Q: A tryptophan sits in a loop at this site on large ribosomal subunit protein mL53, from Aspidochirotida. What can a 90-residue minibinder do with it and its surroundings?

Target: MAKRAFEQVSLQFVKQIRLQFCPWEKSAKETRSFFSIIATNKVRETNPNCKFKTEVKHDGSTPQVLIEFDDGKKLLFKSEHLMCKEMVQKFTAIQQQKVAGAVNGGP

Starting binder: NEIEEMMKKAKTKDELNILLVMIVASLDKEKDAGKITEGQAMKKLMEMIKKLKPENKKYVAKQVKKSLRYLYDKFTKEAQEVILEILNEQ

Co-folded model of the target and the binder:
Amino acid sequence: MAKRAFEQVSLQFVKQIRLQFCPWEKSAKETRSFFSIIATNKVRETNPNCKFKTEVKHDGSTPQVLIEFDDGKKLLFKSEHLMCKEMVQKFTAIQQQKVAGAVNGGP
Amino acid sequence: NEIEEMMKKAKTKDELNILLVMIVASLDKEKDAGKITEGQAMKKLMEMIKKLKPENKKYVAKQVKKSLRYLYDKFTKEAQEVILEILNEQ
């Protein structure tokens, strides 16, 4: 595949993703949708070393997705009011900044 | 079909939790499209859980049932009837 697919989610430079969620909690629908996108085989193959950690809650708590990048910086999605599209856009923007900062040819 | 592959391959709690999220997200889409009710989605989930290997089925069913019990009052009356059936199947 020679050309770059715009809007493709990539986990390059992502060290770990941690999901904290209540199954069936209605407020977590958009977070479940976001997580289901980043956890697909296609997306996971962009970085097989990225670790997925999960914690199932049973108390109706607000869902959390904590994303840790290789440089130690973290992105936390904690709000029940975020749309899946907003989370994808924010994550992708940050991930692409790290791609751009990794100057080609620089080890 | 990715869900079906994960149902066969998942071994760890993290993998099973990821599988659960993916199943529920798929059912969310069917529900939003008007294809199934909230209670029908719960029945579909339990049917999919029954297809898992015995040790995985036990773990996933336990997580789902605990959440259904805790969240009972937040569901529609139609779904509440289904939850009672699910919890009483033992």
């Amino acid at each position: 595949m020679a050309k770059r697919a715009f809007e493709q989610v990539s986990l390059q430079f992502v060290k770990q993703i941690r999901l904290q969620f209540c199954p069936w909690e209605k407020s977590a629908k958009e977070t479940r949708s976001f997580f289901s996108i980043i956890a697909t085989n296609k997306v996971r193959e962009t970085n097989p070393n990225c670790k997925f950690k999960t914690e199932v809650k049973h108390d109706g708590s607000t869902p959390q997705v904590l994303i840790e990048f290789d440089d130690g910086k973290k992105l936390l999605f904690k709000s029940e009011h975020l749309m899946c599209k907003e989370m994808v856009q924010k994550f992708t923007a940050i991930q692409q900044q790290k791609v751009a900062g990794a100057v080609n040819g620089g080890p | 079909n990715e869900i079906e592959e994960m149902m066969k391959k998942a071994k760890t709690k993290d993998e099973l939790n990821i599988l659960l999220v993916m199943i529920v997200a798929s059912l969310d889409k069917e529900k939003d499209a008007g294809k199934i009710t909230e209670g029908q989605a719960m029945k579909k989930l339990m049917e999919m859980i029954k297809k898992l290997k015995p040790e995985n089925k036990k773990y996933v069913a336990k997580q789902v049932k605990k959440s259904l019990r805790y969240l009972y009052d937040k569901f529609t009356k139609e779904a509440q009837e289904v939850i009672l059936e699910i919890l009483n199947e033992q």

A: That tryptophan, the target's W24, offers a broad aromatic surface, with helix and strand residues nearby. Every structure and outcome here is a model's prediction, plausible but never measured. Each mutant is compared with the template, the best design so far.

Q: What do L20→P and S67→N do to the binder?

A: The mutant scores below the template. Position 20 loses its packing on target P23, and proline probably distorts helix 2. In helix 4, N67 trades a hydrogen bond to target H58 for bonds to the backbone of W24 and K57.

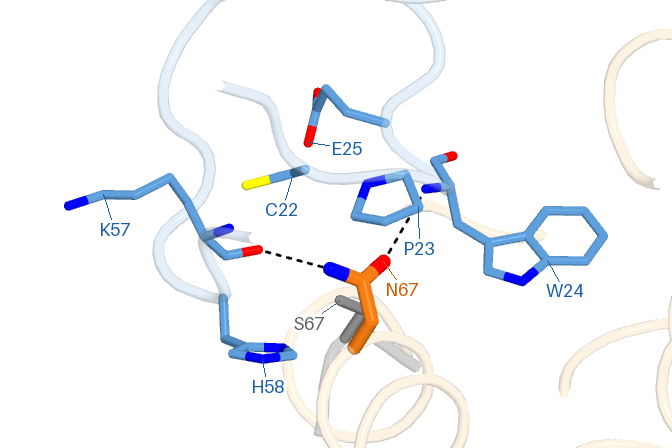
S67→N near target W24, K57 and H58, with the old side chain gray, the new one orange and the target blue. Here and below, any dashes link polar atoms that lie close in one sampled model; the discussion ignores those that don't recur across predictions.

Q: And M42→I with L71→V?

A: The score is essentially unchanged. I42 in helix 3 still rests on target W24, while the shorter V71 in helix 4 only grazes W24 and E25, suggesting that leucine's packing there is dispensable.

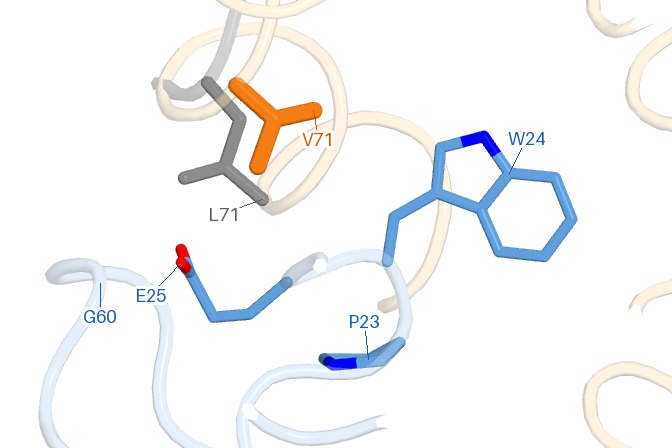
L71→V beside target W24 and E25.

Q: How about N17→H and L45→V?

A: They score level with the template. Histidine, also polar, preserves helix 2's hydrogen bond to target T54 and its packing on F21 and V56. V45 in helix 3 still reaches target W24.

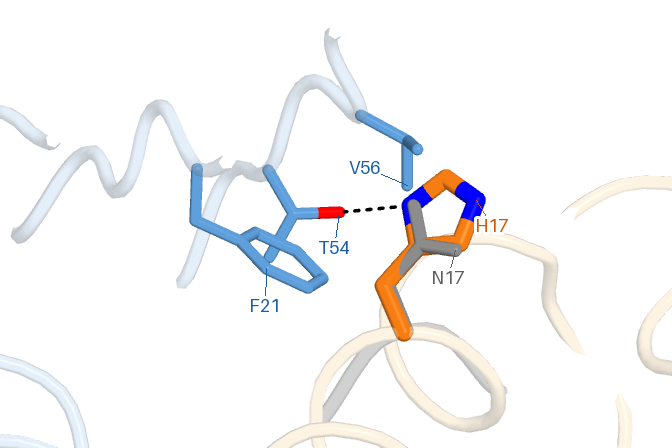
N17→H with target F21, T54 and V56.

Q: What about A25→V and K74→A?

A: The modelled interaction gets weaker. V25 in helix 2 adds target S36 to its contact with R32, but A74 in helix 4 loses a salt bridge to target E25 and a backbone hydrogen bond to K26. Crowding or lost charge pairing could be responsible.

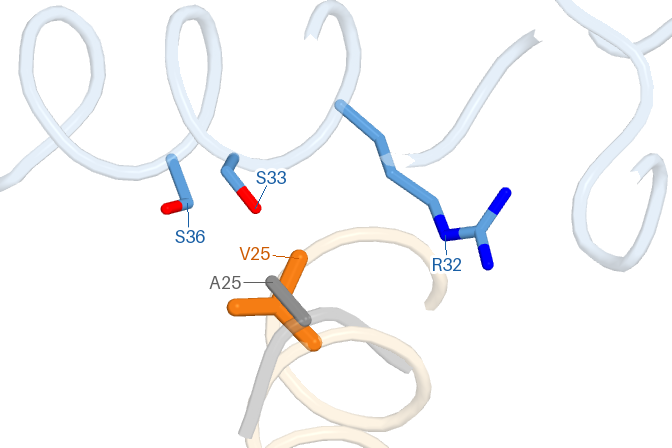
A25→V near target R32 and S36.

Q: Suppose N17→L comes with L71→W?

A: That scores below the template. Leucine cannot hydrogen-bond to target T54, and it leaves F21. The bulky W71 shifts from target W24 toward G60, and the binder's K74 loses its bridge to E25.

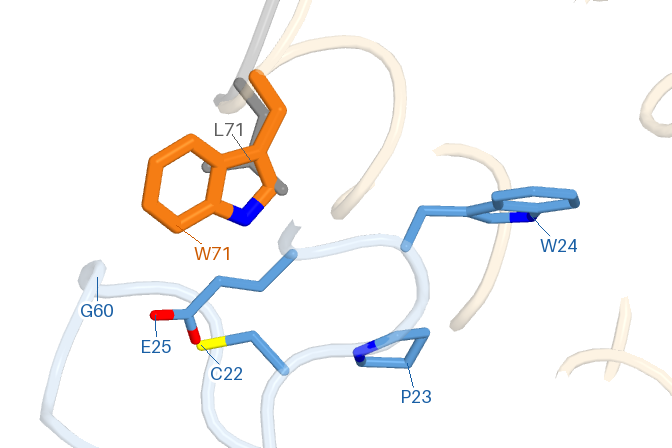
L71→W among target W24, E25 and G60.

Q: And D14→N with E38→D?

A: The score hardly moves. N14 in helix 2 keeps the hydrogen bonds to target T54 and adds one to the F52 backbone, so a negative charge seems optional. In helix 3, the shorter D38 loses the salt bridge to target K26 at no evident net cost.

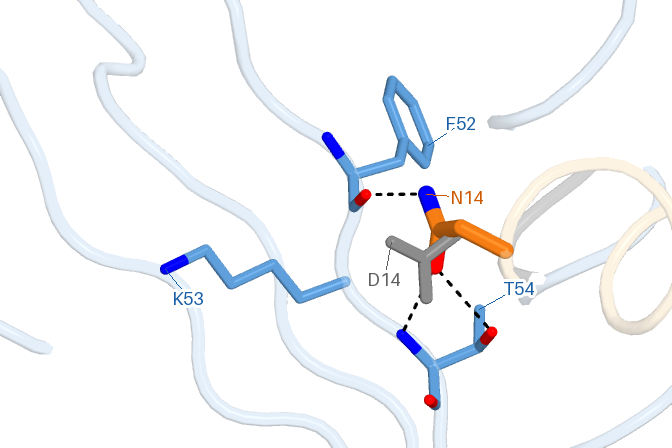
D14→N beside target F52, K53 and T54.

Q: What follows from V64→T and L71→N?

A: The modelled interaction gets stronger, and this mutant becomes the template. Both substitutions make helix 4 more polar. Position 64 still only brushes target W24, while N71 keeps E25 and releases W24. The binder's S67 now packs on W24 and hydrogen-bonds to its backbone, so the helix may sit better, though neither substitution can be credited alone.

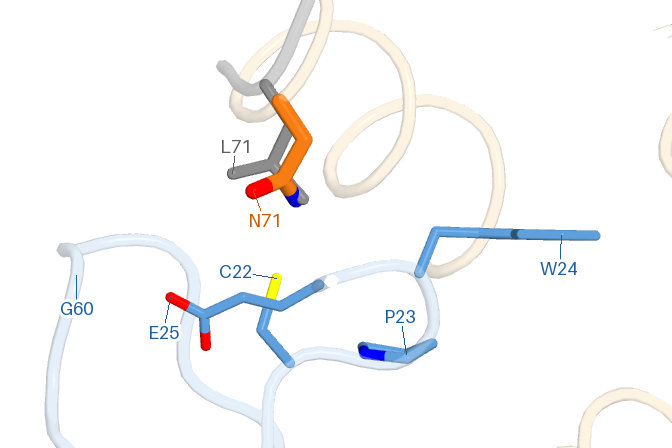
L71→N near target W24 and E25.

Q: What about M22→F and Y70→F?

A: They score about the same as the new template. F22 in helix 2 covers target A39 as well as S36 and T40. In helix 4, F70 loses tyrosine's hydrogen bonds to the target's D59 and G60 backbone but keeps its packing, hinting that the ring matters more than the hydroxyl.

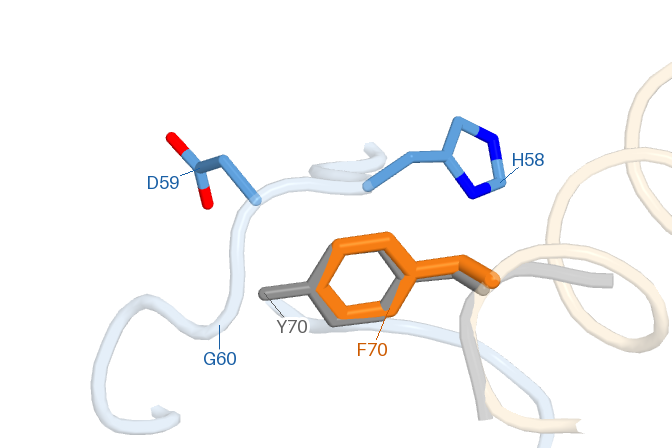
Y70→F with target H58, D59 and G60.

Q: And S67→G with Y70→K?

A: This pair scores below the template. Glycine gives up serine's packing on target P23 and W24 and its hydrogen bond, and may loosen the helix. Lysine scarcely reaches target H58, where the ring lay along H58, D59 and G60.

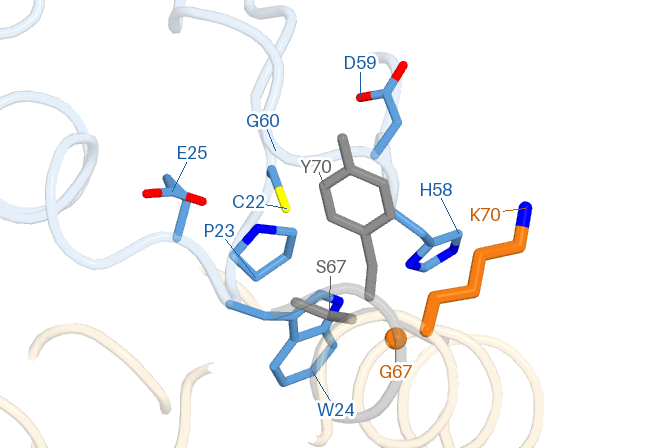
S67→G and Y70→K near target P23, W24, H58, D59 and G60.

Q: How do D14→M and V21→Y fare?

A: The modelled interaction gets much weaker. M14 touches target F52 but loses the hydrogen bonds to T54. Y21 in helix 2 bonds to the target's F21 and E55 backbone yet leaves R32. Contacts with target K26 and K29 also vanish, so the larger ring may displace the binder.

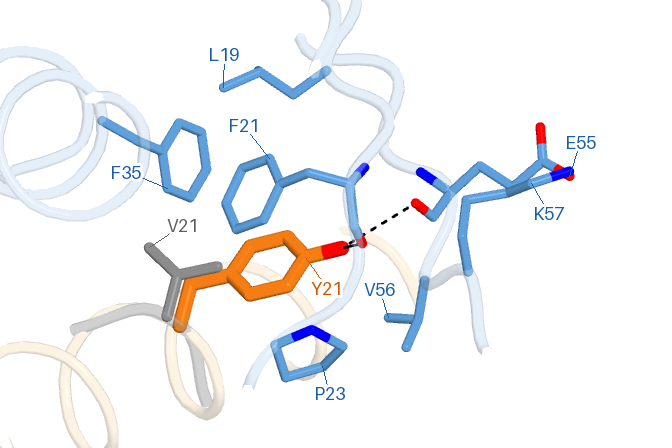
V21→Y among target F21, P23, F35 and E55.

Q: What about A25→M and K66→R?

A: The mutant scores far below the template. R66 in helix 4 lies against target H58, as lysine does. M25 presses on target R32 and S33, which alanine only skims, and contacts with K26 and K29 disappear. Methionine may wedge the helices apart.

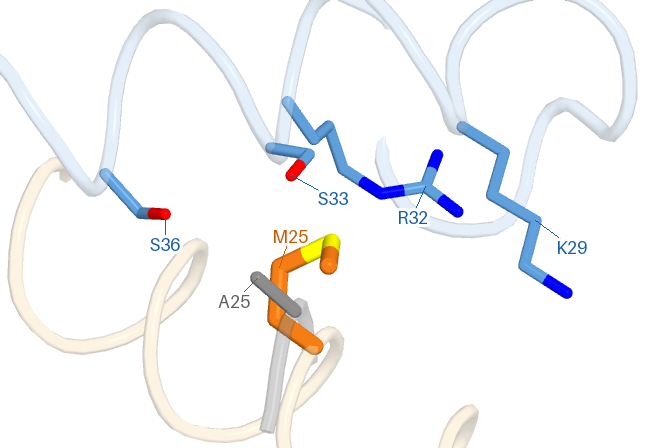
A25→M beside target R32 and S33.

Q: And E2→D with I18→K?

A: The predicted interaction weakens sharply. D2 in helix 1 still hydrogen-bonds to target N41 but leaves T40. In helix 2, isoleucine's oily contact with target F35 and F52 gives way to a positive charge against F35 and near R44, probably a poor match. Hydrogen bonds to target T54 are lost too.

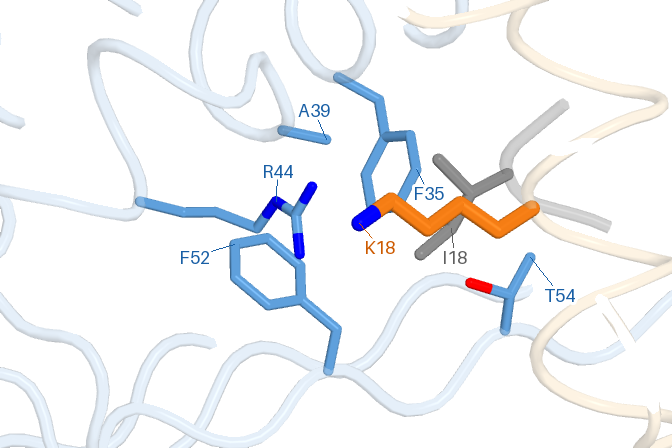
I18→K near target F35, R44 and F52.

Q: What do D28→F and F75→R do?

A: They score well below the template, a large drop. F28 in helix 2 touches target W24 and R32 but cannot replace aspartate's salt bridge to R32. In the loop after helix 4, R75 exchanges aromatic packing on W24 for a hydrogen bond to its backbone. Either loss could matter.

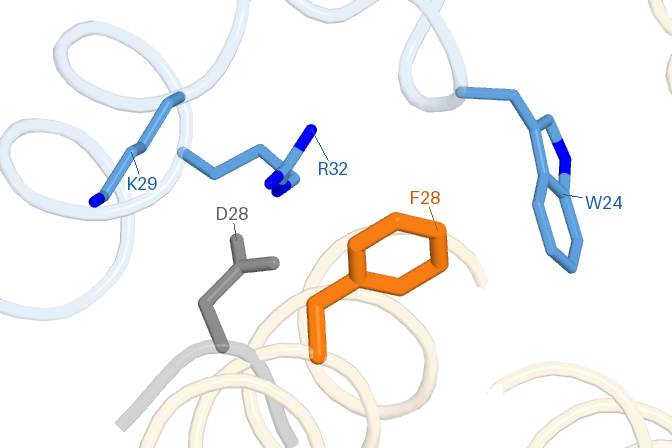
D28→F with target W24, K29 and R32.

Q: How about E5→D and F75→I?

A: The modelled interaction gets weaker. The shorter D5 in helix 1 loses a hydrogen bond to target N41, and I75 no longer holds W24. The binder's I18 and V21 also slip off target F35.

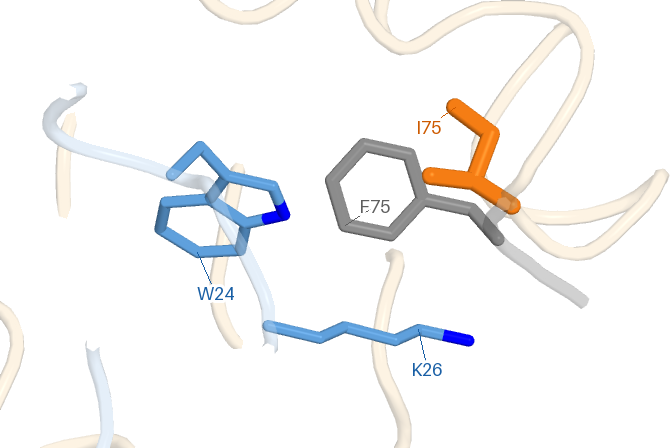
F75→I near target W24 and K26.

Q: And M22→F with L45→S?

A: This scores above the template and replaces it. F22 again spans target S36, A39 and T40. The small S45 nearly lets go of target W24, while the binder's A41 regains it, perhaps letting helix 3 settle closer. M22→F brings no gain alongside Y70→F, so the benefit may depend on S45 or the combination.

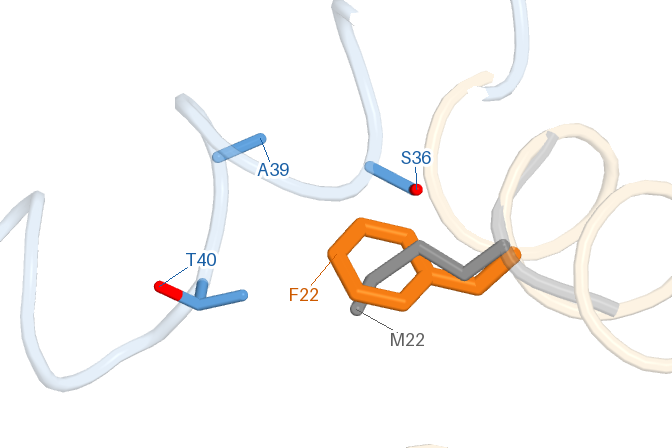
M22→F beside target S36, A39 and T40.

Q: What about V24→L and K66→E?

A: The score stays about level. The binder's L24 in helix 2 adds target P23 to W24 and R32, and E66 gains a hydrogen bond to H58. The binder's L27 and A41 lose W24, possibly offsetting those gains.

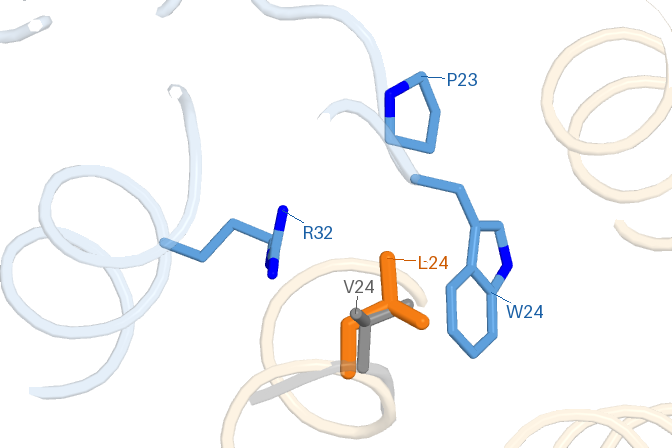
V24→L among target P23, W24 and R32.

Q: And E2→I with D14→K?

A: The mutant falls below the template. I2 loses the hydrogen bond to target N41. K14 keeps only a backbone bond to target T54 and puts a positive charge where aspartate lies against K53, which is probably unfavorable.

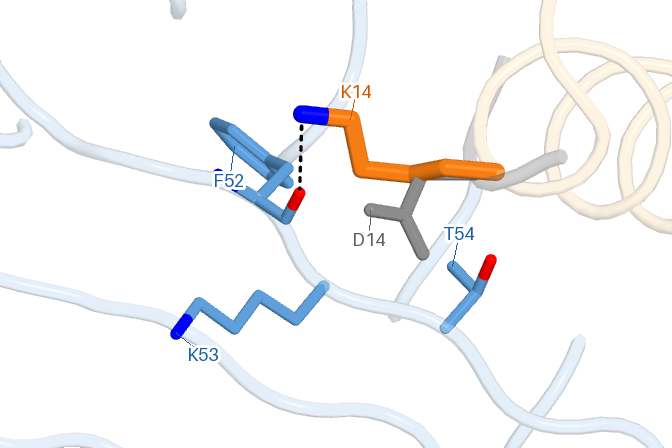
D14→K with target F52, K53 and T54.

Q: What happens with V24→A and L68→S?

A: The modelled interaction gets far weaker. A24 still touches target W24 and R32, but S68 in helix 4 loses W24, as do the binder's L27 and A41. Shrinking both side chains probably erodes the hydrophobic pocket around the tryptophan.

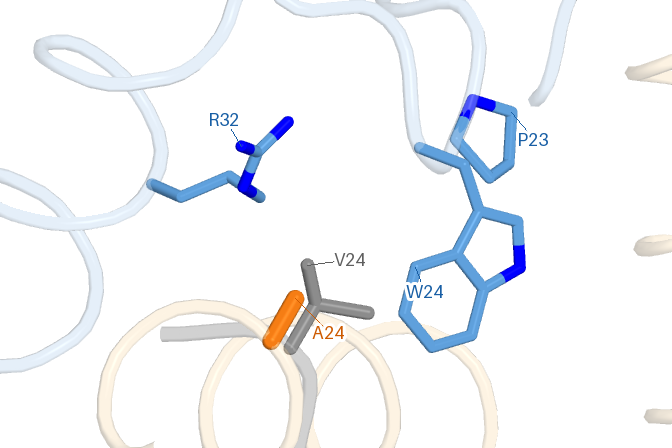
V24→A near target P23, W24 and R32.

Q: Which design is best overall?

A: The one carrying M22→F, L45→S, V64→T and L71→N. It scores far above the start, with a confidently predicted interface.

Final binder: NEIEEMMKKAKTKDELNILLVFIVASLDKEKDAGKITEGQAMKKSMEMIKKLKPENKKYVAKQTKKSLRYNYDKFTKEAQEVILEILNEQ

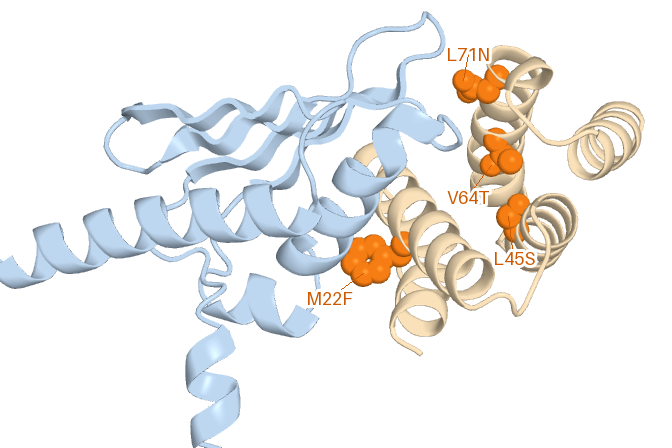
The final complex, with the target pale blue, the binder pale orange and side chains that differ from the start as orange spheres.

Q: So what does this target want from a binder?

A: The predictions favor a hydrophobic pocket for target W24, including valine or leucine at binder position 24 and leucine at 68, with small polar residues accepted at 45, 64 and 71. They favor keeping F75, although it ends up against target K26.

Along helix 2, they favor hydrogen-bonding side chains at 14 and 17 for target T54, compact hydrophobic ones at 18 and 21 by the target's phenylalanines, phenylalanine at 22, alanine at 25, and aspartate at 28 for target R32. Elsewhere they prefer glutamate at 2 for target N41, serine at 67 for the W24 backbone, and an aromatic ring at 70 along H58 to G60.

They disfavor proline or glycine in the contact helices, lysine at 14 or 18, extra bulk at 21, 25 or 71, and shrinking 24 and 68 together. Because the substitutions come in pairs, each single-position preference remains an inference.